# Reshaping a nanobody's interface with a bacterial ABM domain protein

The starting design is a 126-residue nanobody that sits with its CDR1 and CDR3 loops against a bacterial ABM domain-containing protein.

Target: MIKVIARSVIKENHLTDALSLYKLLVAETVKEQGCISYELFQELDDPNNLTLVEEWDDMDALKRHTQTSHFVTLVEKLAAYEKELPVLIYKKLF

Starting design: EVQLVESGGGVVQPGGSLRLSCAASGFTFSYYGMYWYRQAAGIERELIASINEDGSTYYVKSVKGRFTISRDNSENTMYLQMNSLRAEDTGLYYCAKANLNIDVEGLLSPDLVAYWGQGTLVTVSS

The predicted pose of the binder on its target:
């Protein structure tokens, strides 16, 4: 099991558009084999600071996710609305 | 479809220079970080340099100070300027794209590379 943290800062006046795309991304991603969880969080004090918190069976599941049509298409559309921080990938210790 | 085409490889003497190019198509180039990997005979592909979408760069220790990565978003092209070449720089050089924005240390292994070019051969010999 691996944990993935993907943070983004949404550009001014683009939050609604970004959230519409994230809703589609989450809806399709949770159907993938090997997806344990895939949830979007918003920072309480900065509504433009969004974080995907993800859990996958293994790295192979994550790699397959990044090659899906919904990922490739929606992430490219999201890039117009946000600045992504580097994605962090963790193994669970306990 | 995503395509990455490397060029600029060749034979050069130690201490020489080469400039590699990677022409990219099939995606919005300016949105993504881009990567150079190399593969010496009998060794797995290794990351050597990367450049993210905002132009910031990373180099592994063995090439830092000798190689310079750059990009031209208007030409959808990434470059690698290689100076002070050594025999150990001999190998196939690959342009790569990942579909995630990952810290370069997370890409030291090629596991999350989504697309590779065909490679361009660099031979450093006297």
């Amino acid at each position: 099991m691996i944990k993935v943290i993907a943070r983004s800062v949404i550009k001014e006046n683009h939050l609604t558009d970004a959230l519409s795309l994230y809703k589609l991304l989450v809806a399709e991603t949770v159907k993938e084999q090997g997806c344990i969880s895939y949830e979007l969080f918003q920072e309480l004090d900065d509504p433009n600071n969004l974080t995907l918190v993800e859990e996958w069976d293994d790295m192979d599941a994550l790699k397959r996710h990044t090659q899906t049509s919904h990922f490739v298409t929606l992430v490219e559309k999201l890039a117009a609305y946000e600045k992504e921080l580097p994605v962090l990938i963790y193994k669970k210790l306990f | 479809e995503v395509q990455l085409v490397e060029s600029g490889g060749g034979v050069v003497q130690p201490g020489g220079s080469l400039r590699l190019s990677c022409a990219a198509s099939g995606f919005t180039f300016s949105y993504y970080g881009m990567y150079w990997y190399r593969q010496a005979a009998g060794i797995e592909r290794e990351l050597i340099a990367s450049i993210n979408e905002d132009g910031s760069t990373y180099y592994v220790k063995s090439v830092k100070g000798r190689f310079t990565i750059s990009r031209d978003n208007s030409e959808n092209t990434m470059y690698l300027q290689m100076n002070s070449l050594r025999a150990e720089d001999t190998g196939l050089y690959y342009c790569a794209k990942a579909n995630l924005n990952i810290d370069v240390e997370g890409l030291l292994s090629p596991d999350l590379v989504a697309y590779w070019g065909q490679g361009t051969l660099v031979t450093v010999s006297s």

Numbering is sequential along each chain, without an antibody scheme. In CDR1, T28 and Y32 hydrogen-bond to target E76, while Y31 rests on target E76 and A79. In CDR3, L100 and L112 lie against target helices, and N99 and N101 hydrogen-bond to the target's backbone.

All structures and binding effects here come from computation rather than experiment. Each step alters the parent, the best binder so far.

## Step 1

Problem: How does placing an aromatic ring in CDR3 with L112->Y fare?

Solution: It ranks level with the parent, which is retained. Leucine contacts target M59, L62 and K63, whereas tyrosine contacts M59 and I89. Binder N101 also gains a hydrogen bond to the backbone of target L85, so gains may offset losses.

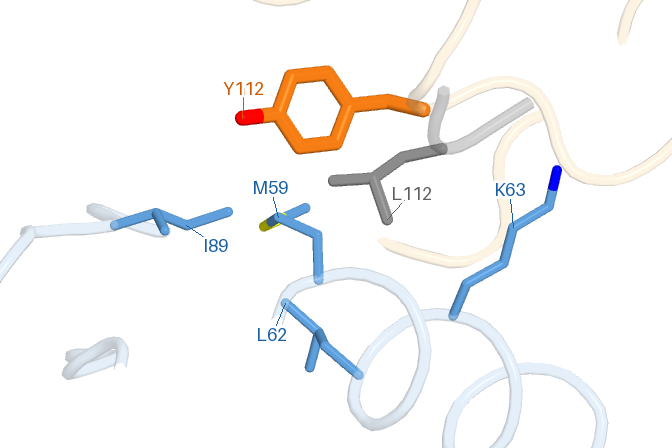
L112->Y beside target M59, L62, K63 and I89, with the old side chain gray, the new orange and target residues blue. In every panel, a dashed line is a polar contact in that particular model; the text counts only contacts that most of the models share.

## Step 2

Problem: What does enlarging another CDR3 leucine with L100->F do?

Solution: The variant ranks lower. Leucine nestles against target L62, T66 and F71, while phenylalanine yields no reliable pose. Both are hydrophobic, suggesting that shape matters here.

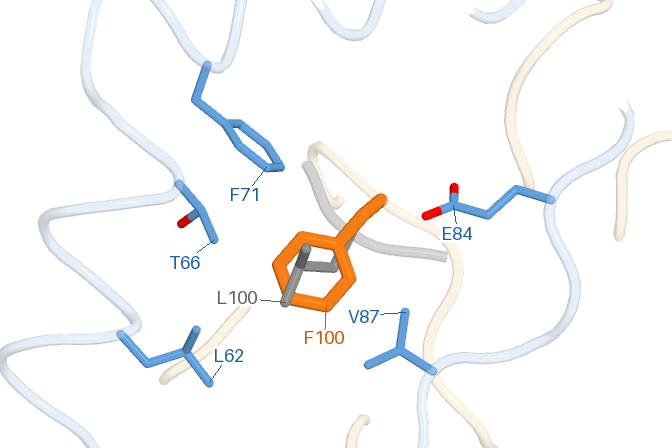
L100->F among target L62, T66, F71, E84 and V87.

## Step 3

Problem: How does L100->W/L112->Q, replacing both leucines, compare?

Solution: It scores far below the parent. The leucines cover a helical patch including target M59, L62 and F71, and without them the binding geometry is uncertain. Tryptophan's bulk, glutamine's polarity or both could be responsible.

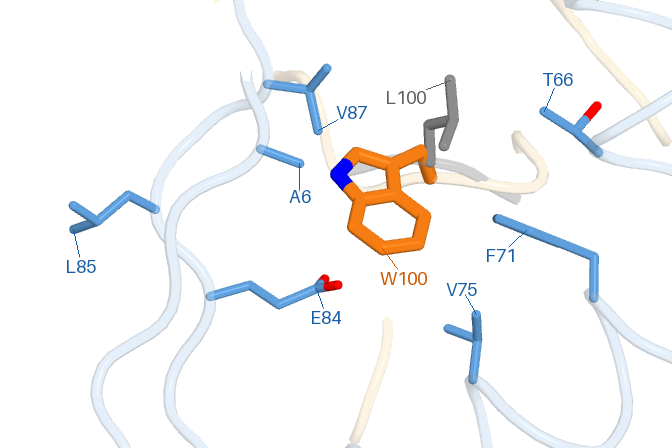
L100->W overlaid on the parent's pose, near target T66, F71, V75 and V87.

## Step 4

Problem: What follows from making CDR1 and CDR3 more polar with F27->H/V113->D?

Solution: Predicted binding is much worse. F27 only grazes target E76, and V113 target K63. Such light contacts do not explain the drop, and the variant cannot be placed reliably.

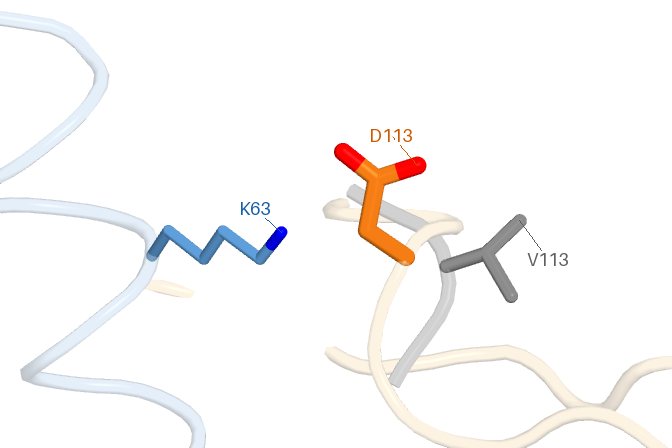
V113->D overlaid on the parent's pose, beside target K63.

## Step 5

Problem: Where does L100->H, introducing a small polar ring, rank?

Solution: It ranks far lower. No dependable pose emerges, but histidine plausibly suits the nonpolar surface of target L62 and F71 less well than leucine does.

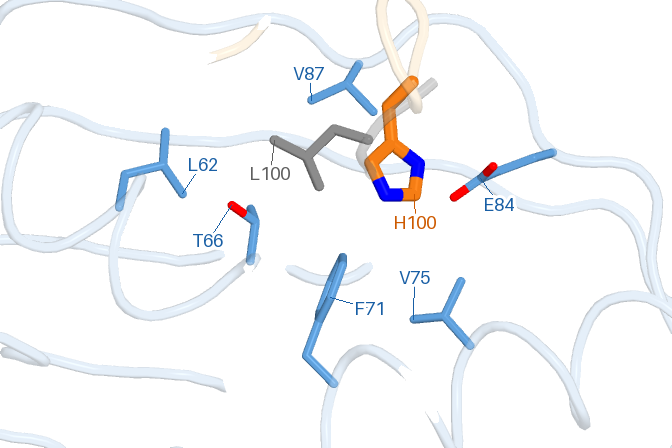
L100->H among target L62, T66, F71 and V75.

## Step 6

Problem: What happens when T28->H/N99->F puts rings in CDR1 and CDR3?

Solution: The pair is predicted to be strongly deleterious. T28 hydrogen-bonds to target E76, and N99 to the backbone of target T66. Phenylalanine's side chain cannot make that bond, though the pose is uncertain and neither replacement is isolated.

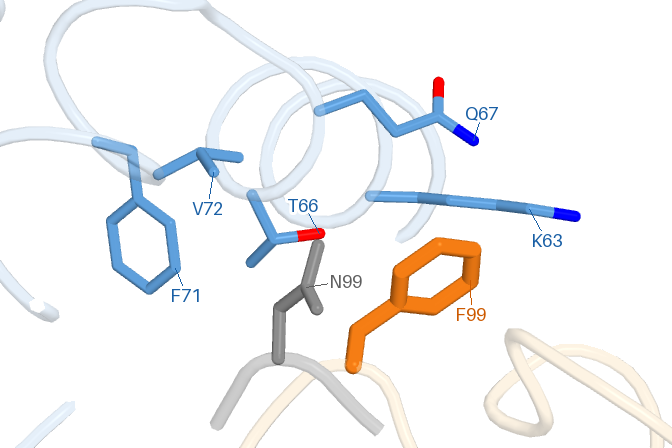
N99->F near target T66, Q67 and F71.

## Step 7

Problem: How does F27->N/Y31->F/N101->E, spanning the same loops, score?

Solution: It scores alongside the parent and is not kept. N27 gains a hydrogen bond to target E76, and F31 preserves tyrosine's packing. E101 trades a hydrogen bond to target E84 for packing on E84, L85 and P86, keeping its backbone bond to V87.

Elsewhere, binder Y32 gains contact with target V75 and a hydrogen bond to E84, while T28 loses its side-chain bond to target E76 and L112 leaves target K63. These changes appear to cancel.

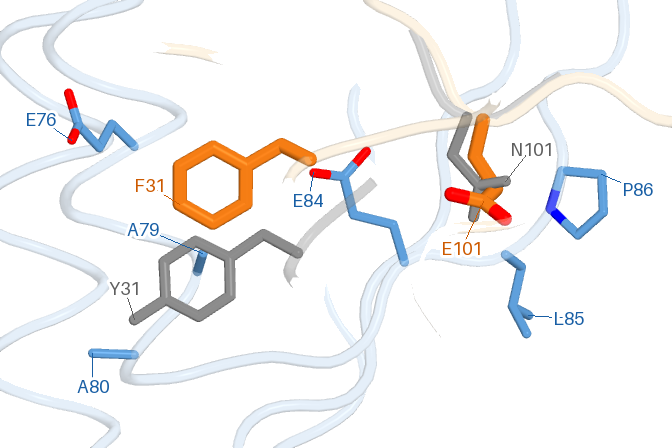
N101->E and Y31->F with target E76, A79, E84, L85 and P86.

## Step 8

Problem: What is the effect of T28->H/D111->Q/L112->W?

Solution: The variant ranks far lower. It alters a hydrogen-bond partner of target E76, a faint contact with K63 and the leucine covering target M59 and L62. With no trustworthy pose, the cause is unresolved.

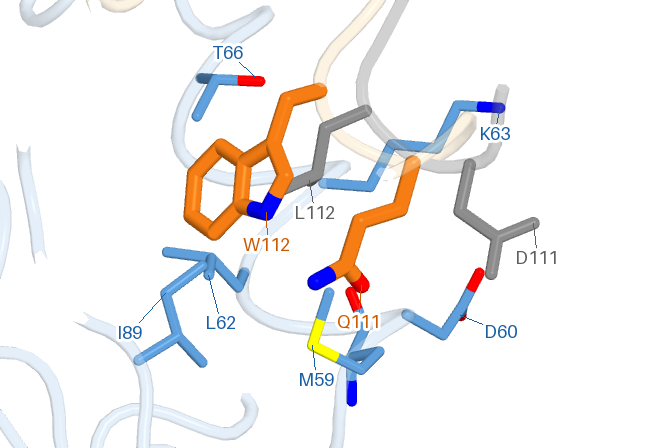
L112->W and D111->Q overlaid on the parent's pose, near target M59, L62 and K63.

## Step 9

Problem: How does the hydrophobic set F27->L/Y31->V/L100->M fare?

Solution: It scores below the parent, with uncertain placement. Valine may cover target E76 and A79 less fully than tyrosine, or flexible methionine may fit leucine's site less snugly.

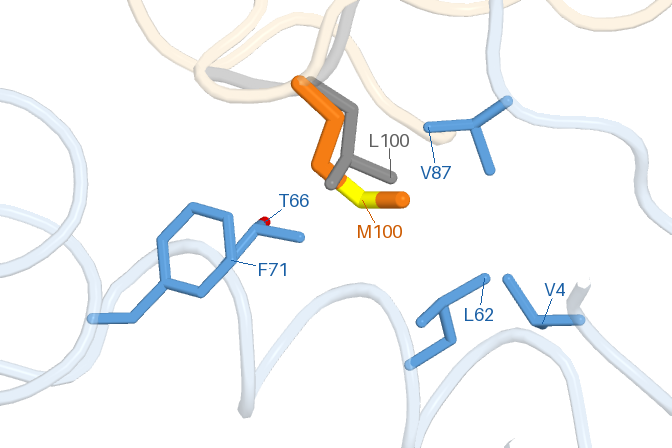
L100->M among target V4, L62, T66, F71 and V87.

## Step 10

Problem: What does N101->Y do in CDR3?

Solution: It is predicted to be neutral, and the parent stays. Like glutamate, tyrosine gives up the hydrogen bond to target E84 and lies along E84, L85 and P86. The backbone bond to target V87 survives, which may explain this tolerance.

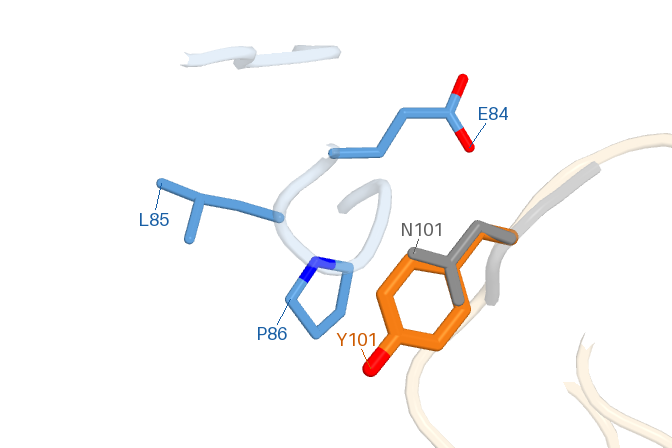
N101->Y beside target E84, L85 and P86.

## Step 11

Problem: Where does D54->L/N99->D/L112->M, spanning CDR2 and CDR3, rank?

Solution: It ranks much lower, without a convincing pose. D54 only brushes target K83, whereas N99 and L112 engage the helices. Aspartate lacks asparagine's hydrogen-bond donor for the backbone of target T66, one possible cause among several.

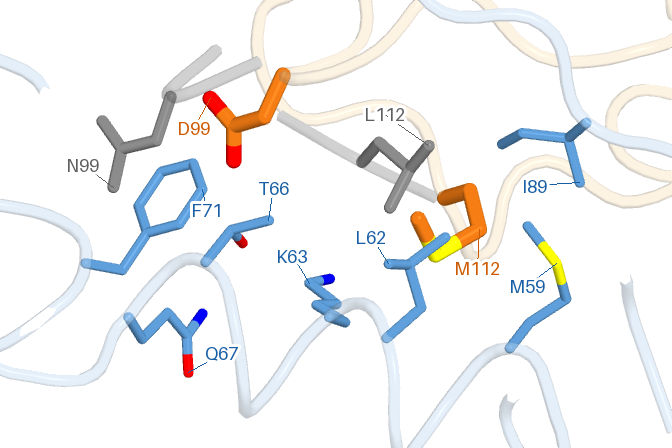
L112->M and N99->D with target M59, L62, T66 and F71.

## Step 12

Problem: How does D54->N/L100->Y/N101->S compare?

Solution: It is predicted to bind far worse. Its contacts are uncertain, but earlier steps cast suspicion on a ring replacing leucine against target L62 and F71. The other replacements may contribute.

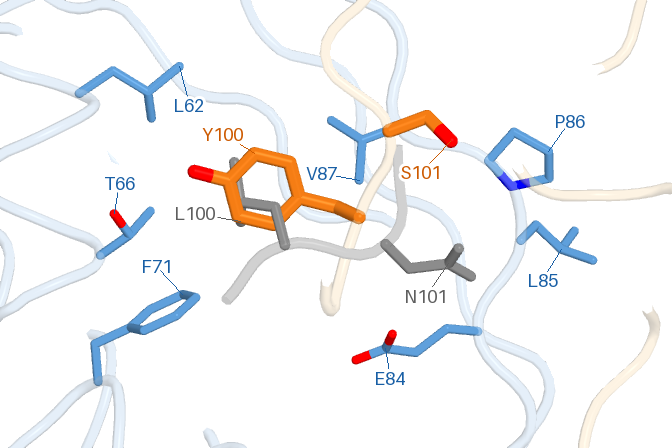
L100->Y and N101->S with target L62, F71, E84 and V87.

## Step 13

Problem: What comes of Y31->P/I102->L/D111->L?

Solution: It scores far below the parent and has no settled pose. I102 and D111 touch the target only lightly. Proline removes the ring lying on target E76 and A79 and could distort CDR1, though its effect is not isolated.

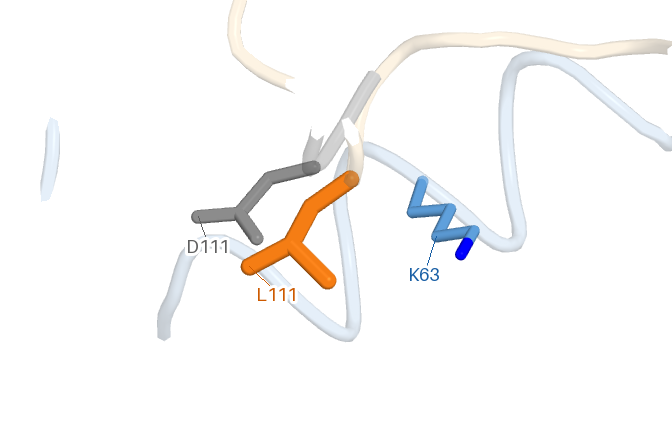
D111->L overlaid on the parent's pose, beside target K63.

## Step 14

Problem: How does adding charge and bulk with F27->R/N99->Y fare?

Solution: It ranks far lower. The asparagine bond to the backbone of target T66 is again sacrificed, but without a reliable pose, arginine's part near target E76 remains unclear.

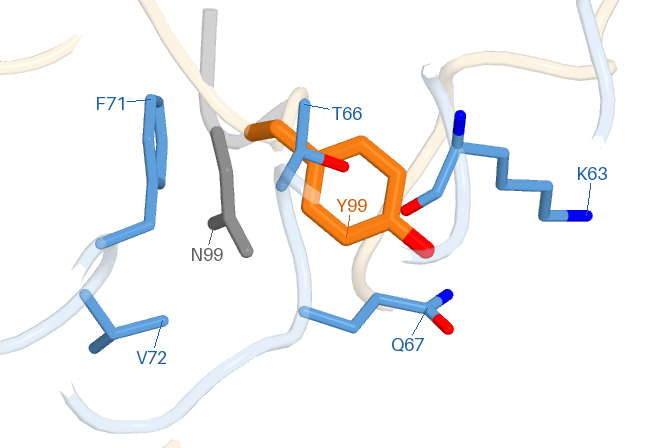
N99->Y overlaid on the parent's pose, near target T66, Q67 and F71.

## Step 15

Problem: What does V113->D do alone?

Solution: It is predicted to be highly deleterious, so it could account for step 4. Valine scarcely meets target K63, and aspartate gives no dependable pose despite that nearby positive charge. Perhaps a hydrophobic residue here supports CDR3's shape.

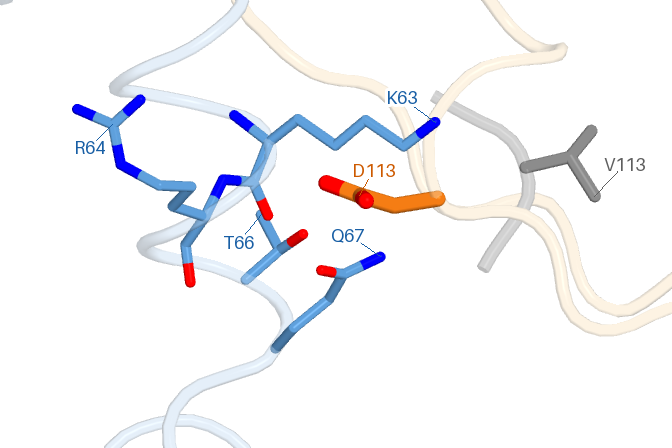
V113->D overlaid on the parent's pose, near target K63, R64, T66 and Q67.

## Step 16

Problem: What does adding an amide to CDR3 with A114->N do?

Solution: The variant ranks far higher and becomes the parent. Alanine has no stable target contact, whereas asparagine reaches target T66 and Q67, hydrogen-bonding to both. Binder V113 also gains a backbone bond to target K63. The amide seems well matched to this polar stretch of helix.

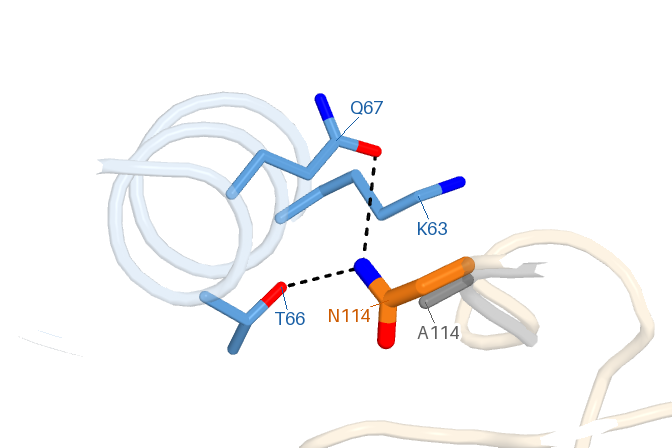
A114->N beside target K63, T66 and Q67.

## Step 17

Problem: How does removing two CDR3 charges with D103->G/D111->L score?

Solution: It scores above the parent, and both replacements carry forward. L111 keeps the backbone bond to target K63 and adds hydrophobic contact with M59. Position 103 only skims target P86, before and after. The new packing or glycine's flexibility could be helping.

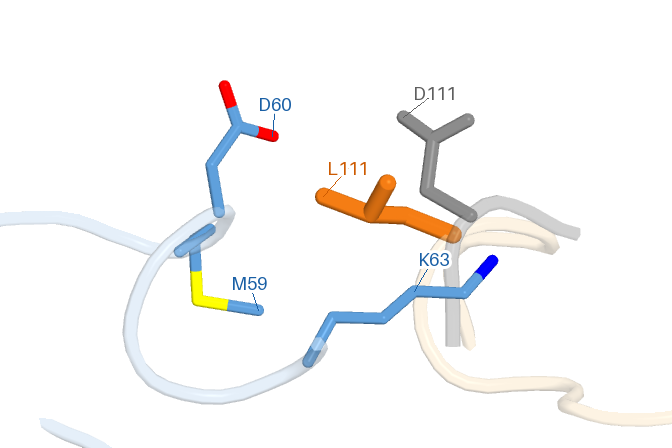
D111->L beside target M59, D60 and K63.

## Step 18

Problem: How do the neighboring replacements N99->V/L100->Y fare?

Solution: Predicted binding is far worse. In the parent, both residues contact target F71, and N99 bonds to the backbone of target T66. Valine's side chain cannot hydrogen-bond and tyrosine may crowd the site, although the new pose is uncertain.

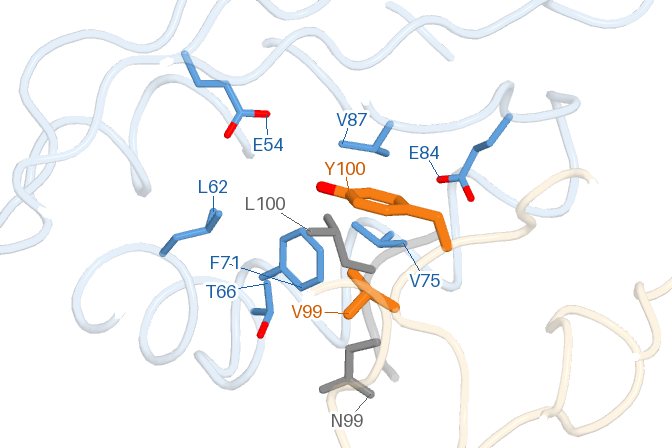
L100->Y and N99->V among target L62, T66, F71 and V87.

## Step 19

Problem: Where does E53->W/L111->D/V113->I, spanning CDR2 and CDR3, rank?

Solution: It ranks higher and is kept. E53 has no lasting contact, but W53 lies against target K83 and hydrogen-bonds to the backbone of E84. Positions 111 and 113 retain their backbone bonds to target K63, though restoring D111 gives up target M59.

Binder Y32 gains a bond to target E76, N101 adds contacts with target E84 and L85, and L100 loses target V87. Tryptophan's broad ring and NH donor plausibly help, but no variant isolates them.

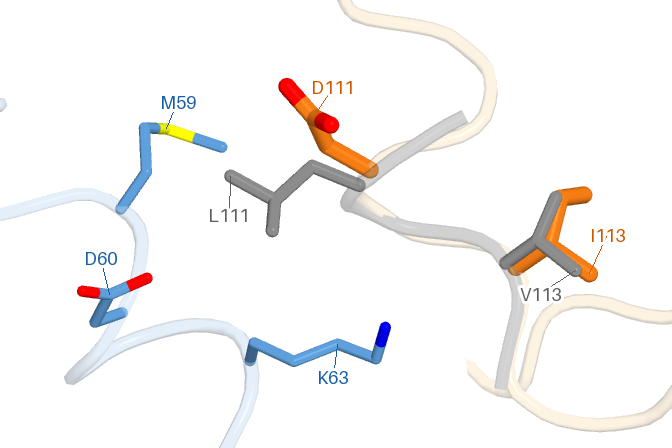
L111->D and V113->I beside target M59, D60 and K63.

## The resulting design

The best design carries E53->W/D103->G/V113->I/A114->N. It ranks far above the start, with a confidently predicted interface.

Final design: EVQLVESGGGVVQPGGSLRLSCAASGFTFSYYGMYWYRQAAGIERELIASINWDGSTYYVKSVKGRFTISRDNSENTMYLQMNSLRAEDTGLYYCAKANLNIGVEGLLSPDLINYWGQGTLVTVSS

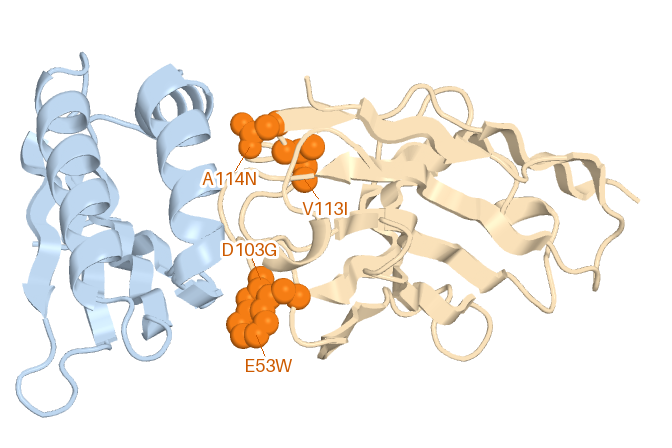
The final complex, with the target pale blue, the binder pale orange and side chains differing from the start as orange spheres.

## What this target wants

Along the target's helices, the predictions favor hydrophobic packing bordered by hydrogen bonds. Binder L100 fits against target L62, T66 and F71, and L112 covers target M59 and L62, with tyrosine also tolerated there. Asparagines at 99 and 114 bond to target T66, and N114 gives the clearest single gain.

In CDR1, the favored design offers hydroxyls at 28 and 32 to target E76 and an aromatic ring at 31 to target A79. Position 101 holds target V87 through its backbone and accepts varied side chains, while W53 extends the interface to target K83 and E84.

The predictions argue against rings at binder position 100 and aspartate at 113, where valine or isoleucine is preferred. Replacing N99 also looks unfavorable, though that evidence comes only from combined replacements.